User: What surface does this nanobody cover on its target, a BON domain-containing protein from the Sinorhizobium/Ensifer group?

Target: MFGLTFASHTTSQRYDIVGVMAVTTAIAYCENLTEIDISVTHERGVIYLDGVVPSITAWEEAQKVANEVTGSPIRNRLRVAS

Starting nanobody: QVQLVESGGGLVQAGGSLRLSCAASGYTSSIAIMGWFRQAPGKEREGVAAMNVHRGMTLYADSVKGRFTISRDKGKNTVYLQMDSLKPEDTATYYCAAFDGLKRIEDNEHWGQGTQVTVSS

Advisor: It covers a largely nonpolar helix face running from the target's Ile17 to Tyr29, the loop residues Arg14 and Tyr15 just before it, and a neighbouring stretch from Glu68 to Gly71. Numbering is sequential along each chain, not by an antibody scheme. All structures and binding effects here, however plausible, are computed rather than measured.

User: The starting nanobody is our reference. Its Leu59, in CDR2, rests on the target's Val20 and Met21. What does swapping leucine 59 to tryptophan mean for engagement?

Advisor: Engagement is predicted to be weaker, so the reference stays. Tryptophan leaves both partners and meets the target's Ile17 instead. Its broad ring probably fits this spot less well than leucine.

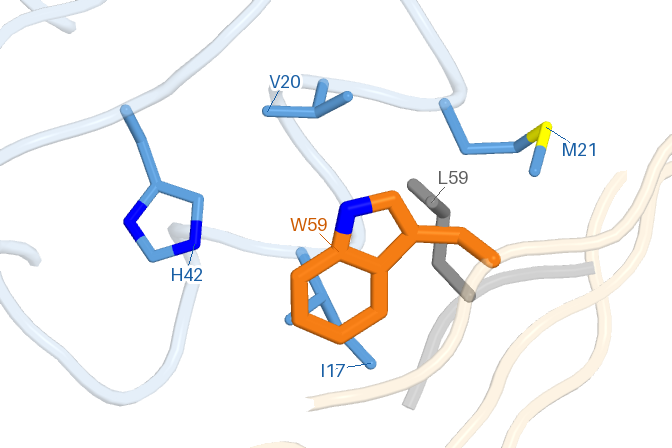
Leucine 59 to tryptophan near the target's Ile17, Val20 and Met21, with the old side chain gray, the new one orange and target residues blue. Only one of the repeated predictions is pictured each time, with dashes for its possible hydrogen bonds; only those that persist from model to model count as bonds in the text.

User: In CDR3, Arg104 lies against the target's Val69 and Thr70 and forms a backbone hydrogen bond with Glu68. What does arginine 104 to threonine do to the complex?

Advisor: It weakens the modelled complex and is set aside. Threonine keeps only the Thr70 contact, and the binder's Leu102 loses the target's Tyr29. A short, branched side chain may change how the loop lies.

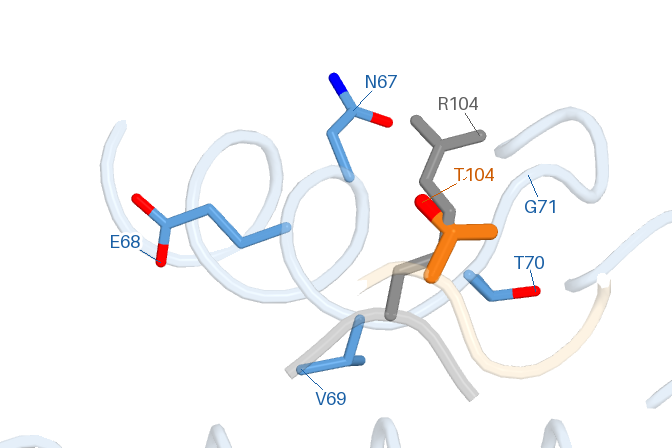
Arginine 104 to threonine, beside the target's Glu68, Val69 and Thr70.

User: The binder's Ile105 touches the target's Tyr15 and Val18, and its backbone hydrogen-bonds to Val69. Does isoleucine 105 to asparagine compromise recognition?

Advisor: Yes, predicted recognition suffers, and we keep isoleucine. This design has no reliable pose to read contacts from, but a polar amide is probably a poor partner for those nonpolar surfaces.

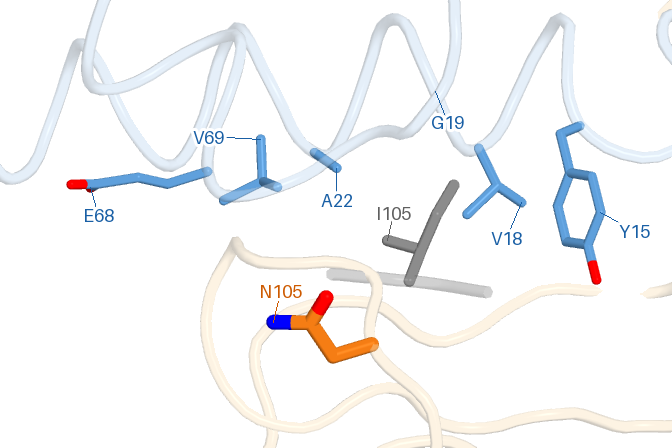
Isoleucine 105 to asparagine, laid onto the reference pose near the target's Tyr15, Val18 and Val69.

User: At that same spot by Tyr15, Val18 and Val69, does the binder attach better after isoleucine 105 to arginine?

Advisor: No, it is expected to attach less well, so isoleucine stays. Arginine finds no lasting contact, and the neighbouring Arg104 comes off the target's Val69 and Thr70. The position seems to need a compact, nonpolar group.

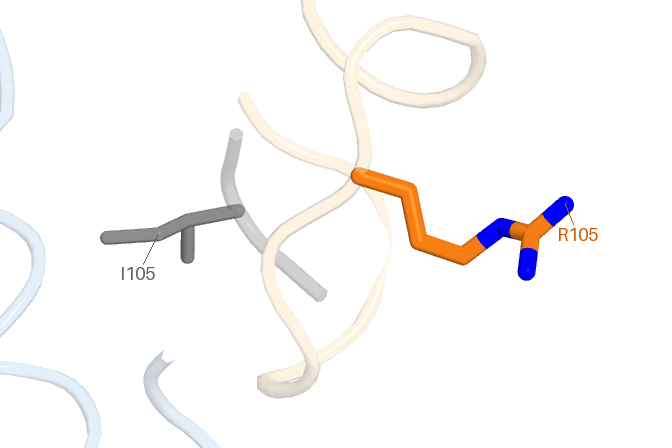
Isoleucine 105 to arginine, with the old binder laid onto the new pose and no target residue near enough to draw.

User: Back to Arg104, alongside the target's Glu68, Val69 and Thr70. Could arginine 104 to isoleucine boost affinity?

Advisor: No, it lowers predicted affinity and is dropped. Ile104 takes up the target's Tyr15, Val18 and Ala22 and the backbone bond to Val69, while the binder's Ile105 loses Val18 and that bond. The loop appears to slip by one residue, so the new contacts come at a neighbour's expense.

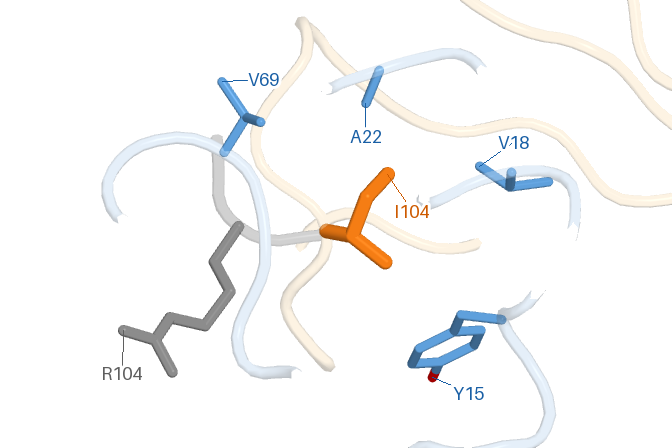
Arginine 104 to isoleucine, with the old binder laid onto the new pose by the target's Tyr15, Val18, Ala22 and Val69.

User: Leu102 in CDR3 leans on the target's Ala26 and Tyr29. How does leucine 102 to tryptophan affect engagement?

Advisor: Predicted engagement hardly changes, and the reference stands. Tryptophan touches the same residues, suggesting that this edge has room for bulk but offers little in return.

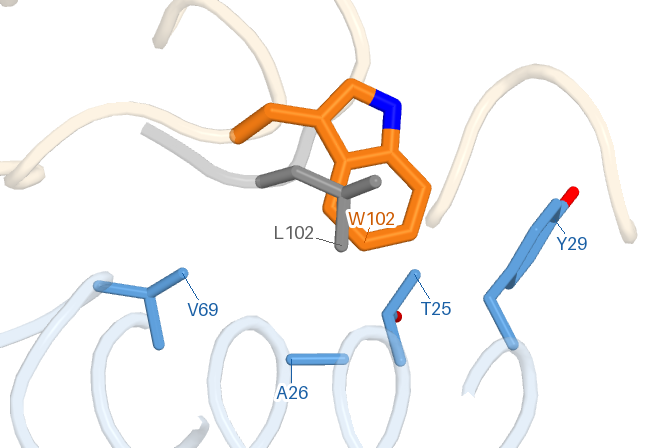
Leucine 102 to tryptophan, beside the target's Ala26 and Tyr29.

User: The binder's Gly101 has no consistent contact with the target. What does glycine 101 to leucine do to the strength of the complex?

Advisor: It strengthens the predicted complex, and this design becomes the reference. Leucine reaches the target's Ala22, Thr25 and Val69, probably filling a gap that glycine leaves empty. The binder's Ala50 also picks up Met21 and its Arg104 gains Gly71, although Leu102 lets go of Ala26 and Tyr29.

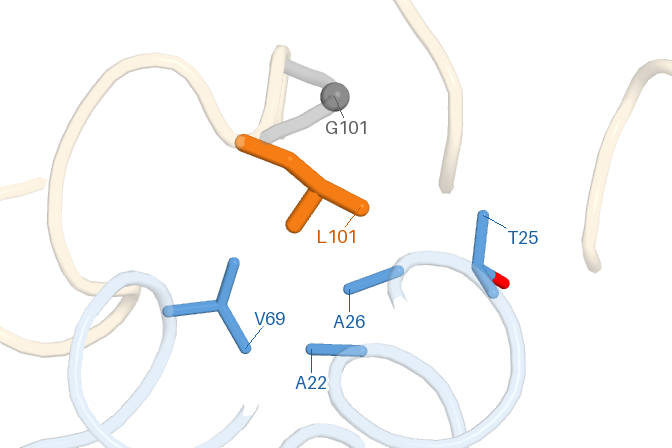
Glycine 101 to leucine, among the target's Ala22, Thr25, Ala26 and Val69.

User: With Leu101 in place, Ile105 still meets the target's Tyr15, Val18 and Val69. Does isoleucine 105 to valine compromise recognition?

Advisor: No, recognition is predicted to be about the same, and the reference is unchanged. Valine preserves the packing and the backbone bond. Unlike asparagine or arginine, it shares isoleucine's branched, nonpolar character, which appears to be what matters.

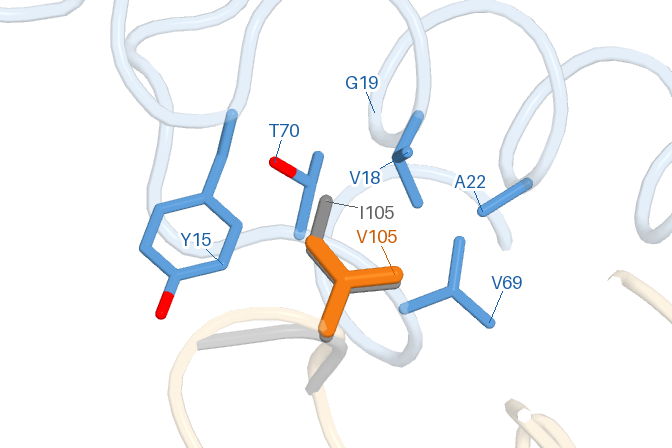
Isoleucine 105 to valine, near the target's Tyr15, Val18 and Val69.

User: Glu109 in CDR3 hydrogen-bonds to the target's Tyr15 in the starting design but has no stable contact in the reference. Does the binder attach better after glutamate 109 to glycine?

Advisor: No, it is expected to attach about as before, so the swap is not kept. Glycine makes no lasting contact either, and the glutamate seems dispensable here.

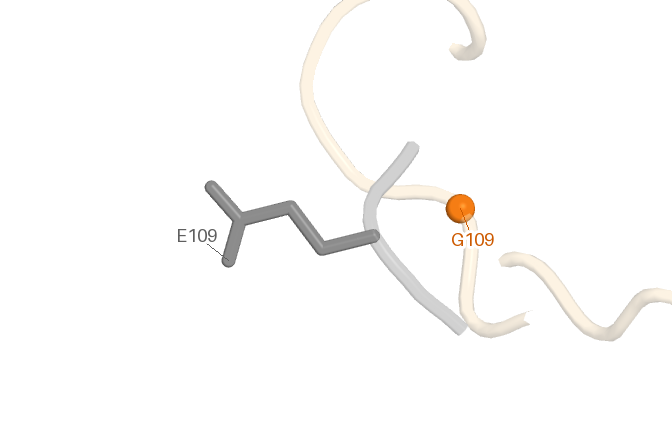
Glutamate 109 to glycine, with the old binder laid onto the new pose and no target residue in drawing range.

User: In CDR1, Ile33 sits on the target's Met21 and Ala22. Could isoleucine 33 to glutamate boost affinity?

Advisor: No, predicted affinity falls sharply, and isoleucine stays. No trustworthy pose emerges. The likely cost is burying a negative charge against a nonpolar part of the helix, with nothing to compensate for the water it sheds.

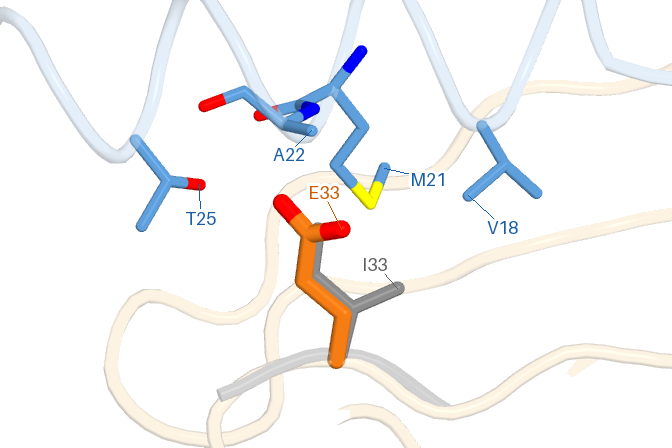
Isoleucine 33 to glutamate, laid onto the reference pose by the target's Val18, Met21, Ala22 and Thr25.

User: Ala50 in CDR2 touches the target's Met21. What follows for engagement from alanine 50 to isoleucine?

Advisor: Engagement is predicted to be much weaker, so alanine remains. The binder's placement becomes uncertain. Isoleucine is nonpolar like the surface, so size is the probable trouble: the helix may lie too close to admit it.

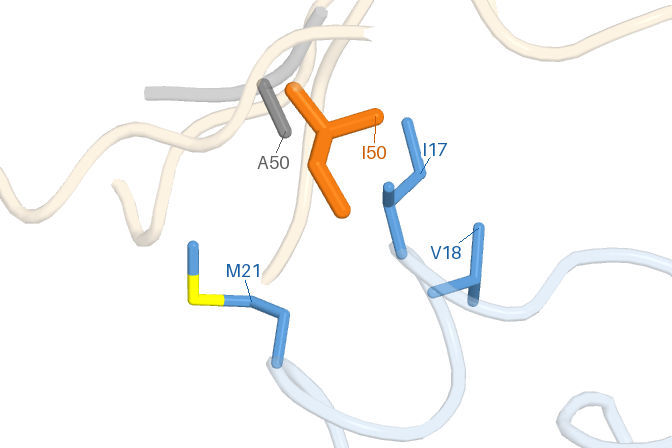
Alanine 50 to isoleucine, near the target's Ile17, Val18 and Met21.

User: Next door, the binder's Met51 only grazes the target's Met21. What does methionine 51 to asparagine do to the complex?

Advisor: Nothing notable in the prediction, and the reference holds. Asparagine brushes Met21 just as lightly, so this side chain probably contributes little to the interface.

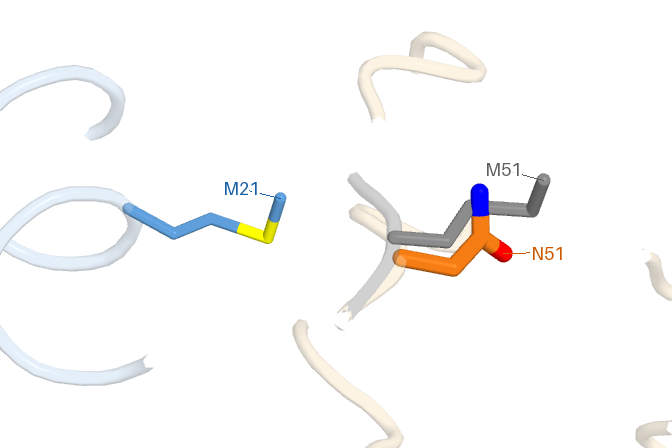
Methionine 51 to asparagine, with the target's Met21.

User: Ala32 in CDR1 makes slight contact with the target's Tyr29. Does alanine 32 to glycine compromise recognition?

Advisor: No, predicted recognition is essentially unaffected, and we stay with the reference. The slight contact disappears, and the binder's Leu101 trades Ala22 and Thr25 for Tyr29, while its framework residues Phe37 and Arg45 meet the target's Arg14. These shifts may roughly cancel.

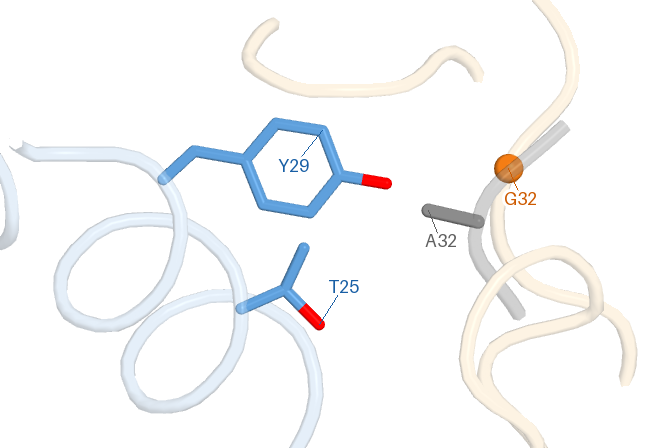
Alanine 32 to glycine, near the target's Thr25 and Tyr29.

User: Arg55 in CDR2 rests against the target's Tyr29 in the reference. Does the binder attach better after arginine 55 to threonine?

Advisor: Yes, it is predicted to attach better, and this becomes the reference, carrying Leu101 and Thr55. Threonine itself has no persistent contact, while the binder's Phe37 and Arg45 gain the target's Arg14. Those contacts also appear with Gly32 without any benefit, so they do not readily explain the improvement.

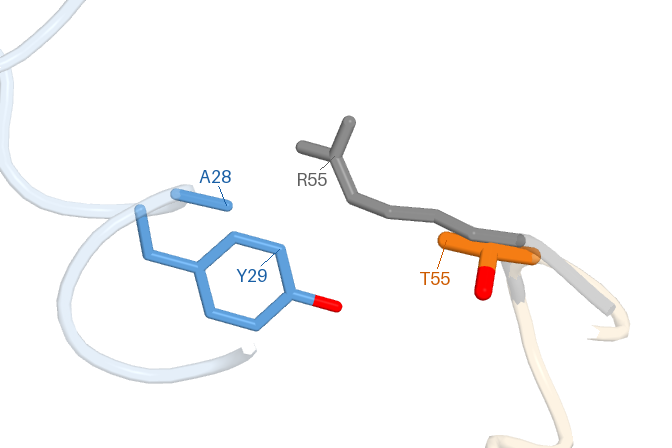
Arginine 55 to threonine, near the target's Ala28 and Tyr29.

User: The binder's Ala50 still touches the target's Met21. Could alanine 50 to tyrosine boost affinity?

Advisor: No, expected affinity drops steeply, and the swap is discarded. As with isoleucine, there is no dependable pose. Both a branched and an aromatic replacement fare badly, which suggests there is room only for something small.

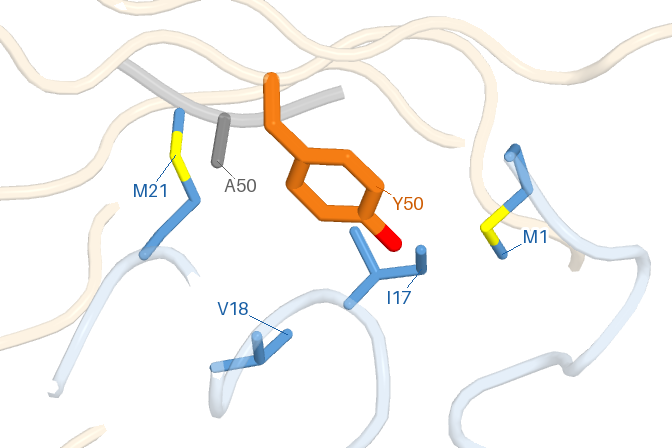
Alanine 50 to tyrosine, near the target's Ile17, Val18 and Met21.

User: In this reference, the binder's Ala32 has no regular target contact. What does alanine 32 to glycine mean for engagement now?

Advisor: Again the prediction is about level, so alanine stays. Glycine remains clear of the target. The binder's Leu101 moves toward Tyr29 and its Leu102 meets Thr25 and Ala26, while its Gly47 loses a backbone bond to Arg14. The methyl group seems to matter little overall.

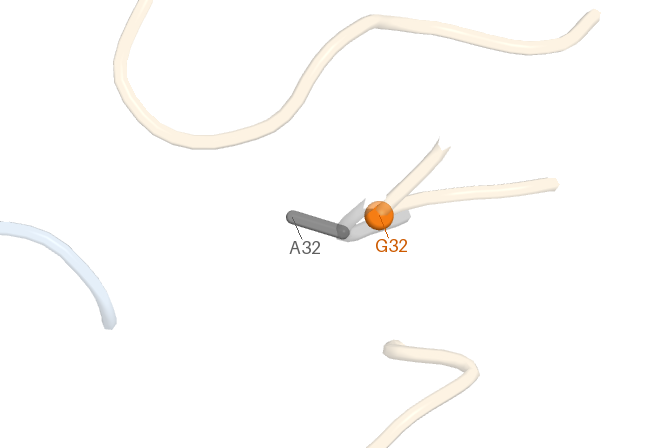
Alanine 32 to glycine, with no target residue close enough to show.

User: Phe99 in CDR3 lies against the target's Tyr15 and Val18. What does phenylalanine 99 to arginine do to the complex?

Advisor: It greatly weakens the modelled complex and is not kept. Arginine retains Val18 and hydrogen-bonds to the backbone of Val69, but loses Tyr15. The pose shifts, and the binder's Phe37, Arg45 and Gly47 all leave the target's Arg14. A new hydrogen bond apparently cannot make up for the ring's packing.

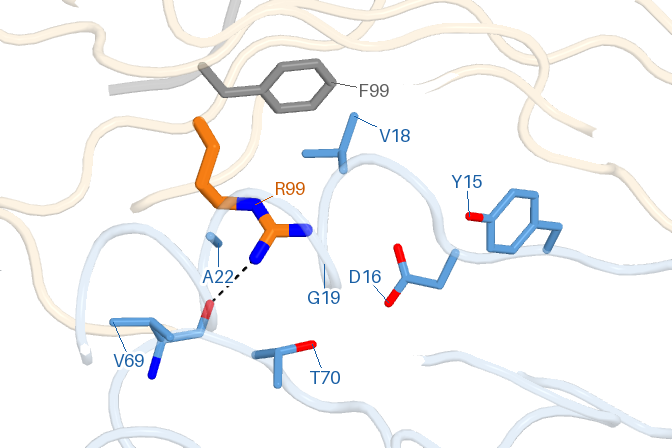
Phenylalanine 99 to arginine, near the target's Tyr15, Val18 and Val69.

User: At the same position over Tyr15 and Val18, does phenylalanine 99 to methionine compromise recognition?

Advisor: Yes, predicted recognition is severely compromised, so phenylalanine stays. Methionine keeps Val18 but also loses Tyr15. Since it is uncharged, being nonpolar is evidently not enough, and the flat aromatic ring probably matters.

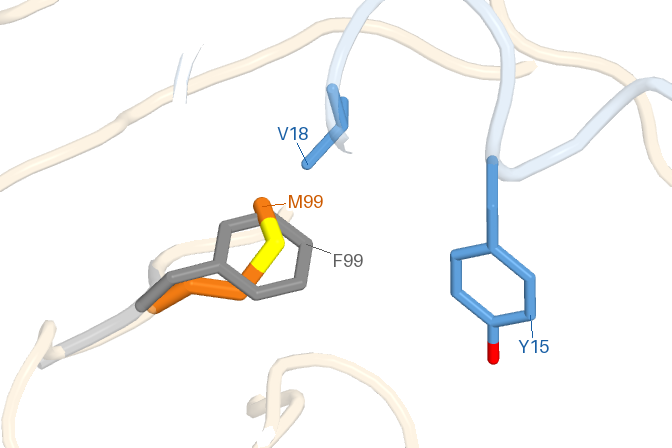
Phenylalanine 99 to methionine, beside the target's Tyr15 and Val18.

User: The binder's Leu59 still rests on the target's Val20 and Met21. Does it attach better after leucine 59 to valine?

Advisor: No, it is predicted to attach far less well, and leucine remains. Valine touches Ile17 and Met21 but misses Val20, and the binder's Phe37 and Arg45 lose the target's Arg14. Tryptophan also misses Val20, so leucine's particular length and shape seem to suit this spot.

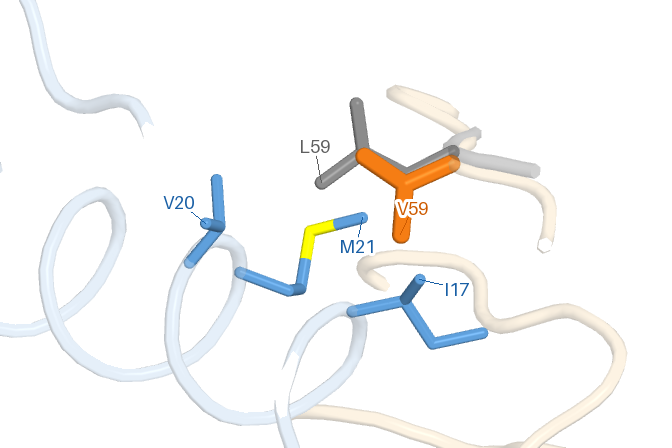
Leucine 59 to valine, near the target's Ile17, Val20 and Met21.

User: Which design comes out best overall?

Advisor: The one combining glycine 101 to leucine with arginine 55 to threonine. It is predicted to bind far better than the start, with moderate confidence in the modelled interface.

Its sequence: QVQLVESGGGLVQAGGSLRLSCAASGYTSSIAIMGWFRQAPGKEREGVAAMNVHTGMTLYADSVKGRFTISRDKGKNTVYLQMDSLKPEDTATYYCAAFDLLKRIEDNEHWGQGTQVTVSS

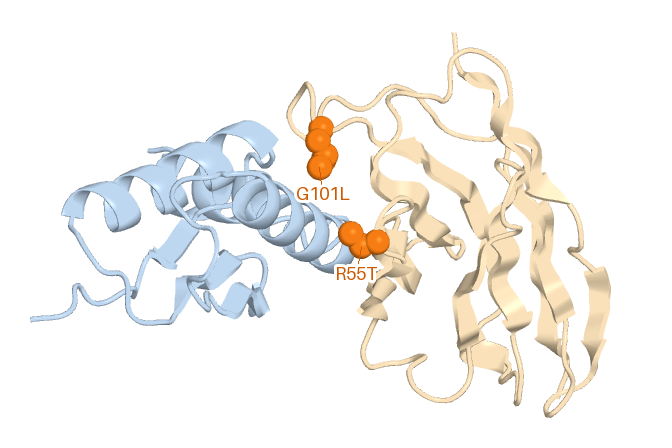
The whole final complex, with the target pale blue, the binder pale orange and the changed side chains, Thr55 and Leu101, as orange spheres.

User: What does this target want from a binder?

Advisor: The predictions favor closely fitted nonpolar side chains along the helix. Around the target's Val20, Met21 and Ala22, that means the binder's Ile33, a small Ala50 and Leu59, with Leu101 reaching Ala22 and Thr25. Against the target's Tyr15 and Val18, they favor an aromatic ring at binder position 99 and isoleucine or valine at 105, whose backbone bonds to Val69.

At the edges, arginine is preferred at binder position 104, along the target's Val69 to Gly71, and threonine does better than arginine at 55 for unclear reasons. The binder's Asn52 and Glu106 supply modelled hydrogen bonds, though neither is tested by a swap. Positions 32, 51, 102 and 109 tolerate the changes tried.

The things to avoid are charged or polar groups at 33 and 105, bulk at 50, losing the ring at 99, short branched residues at 104, and replacing Leu59 with something larger or shorter.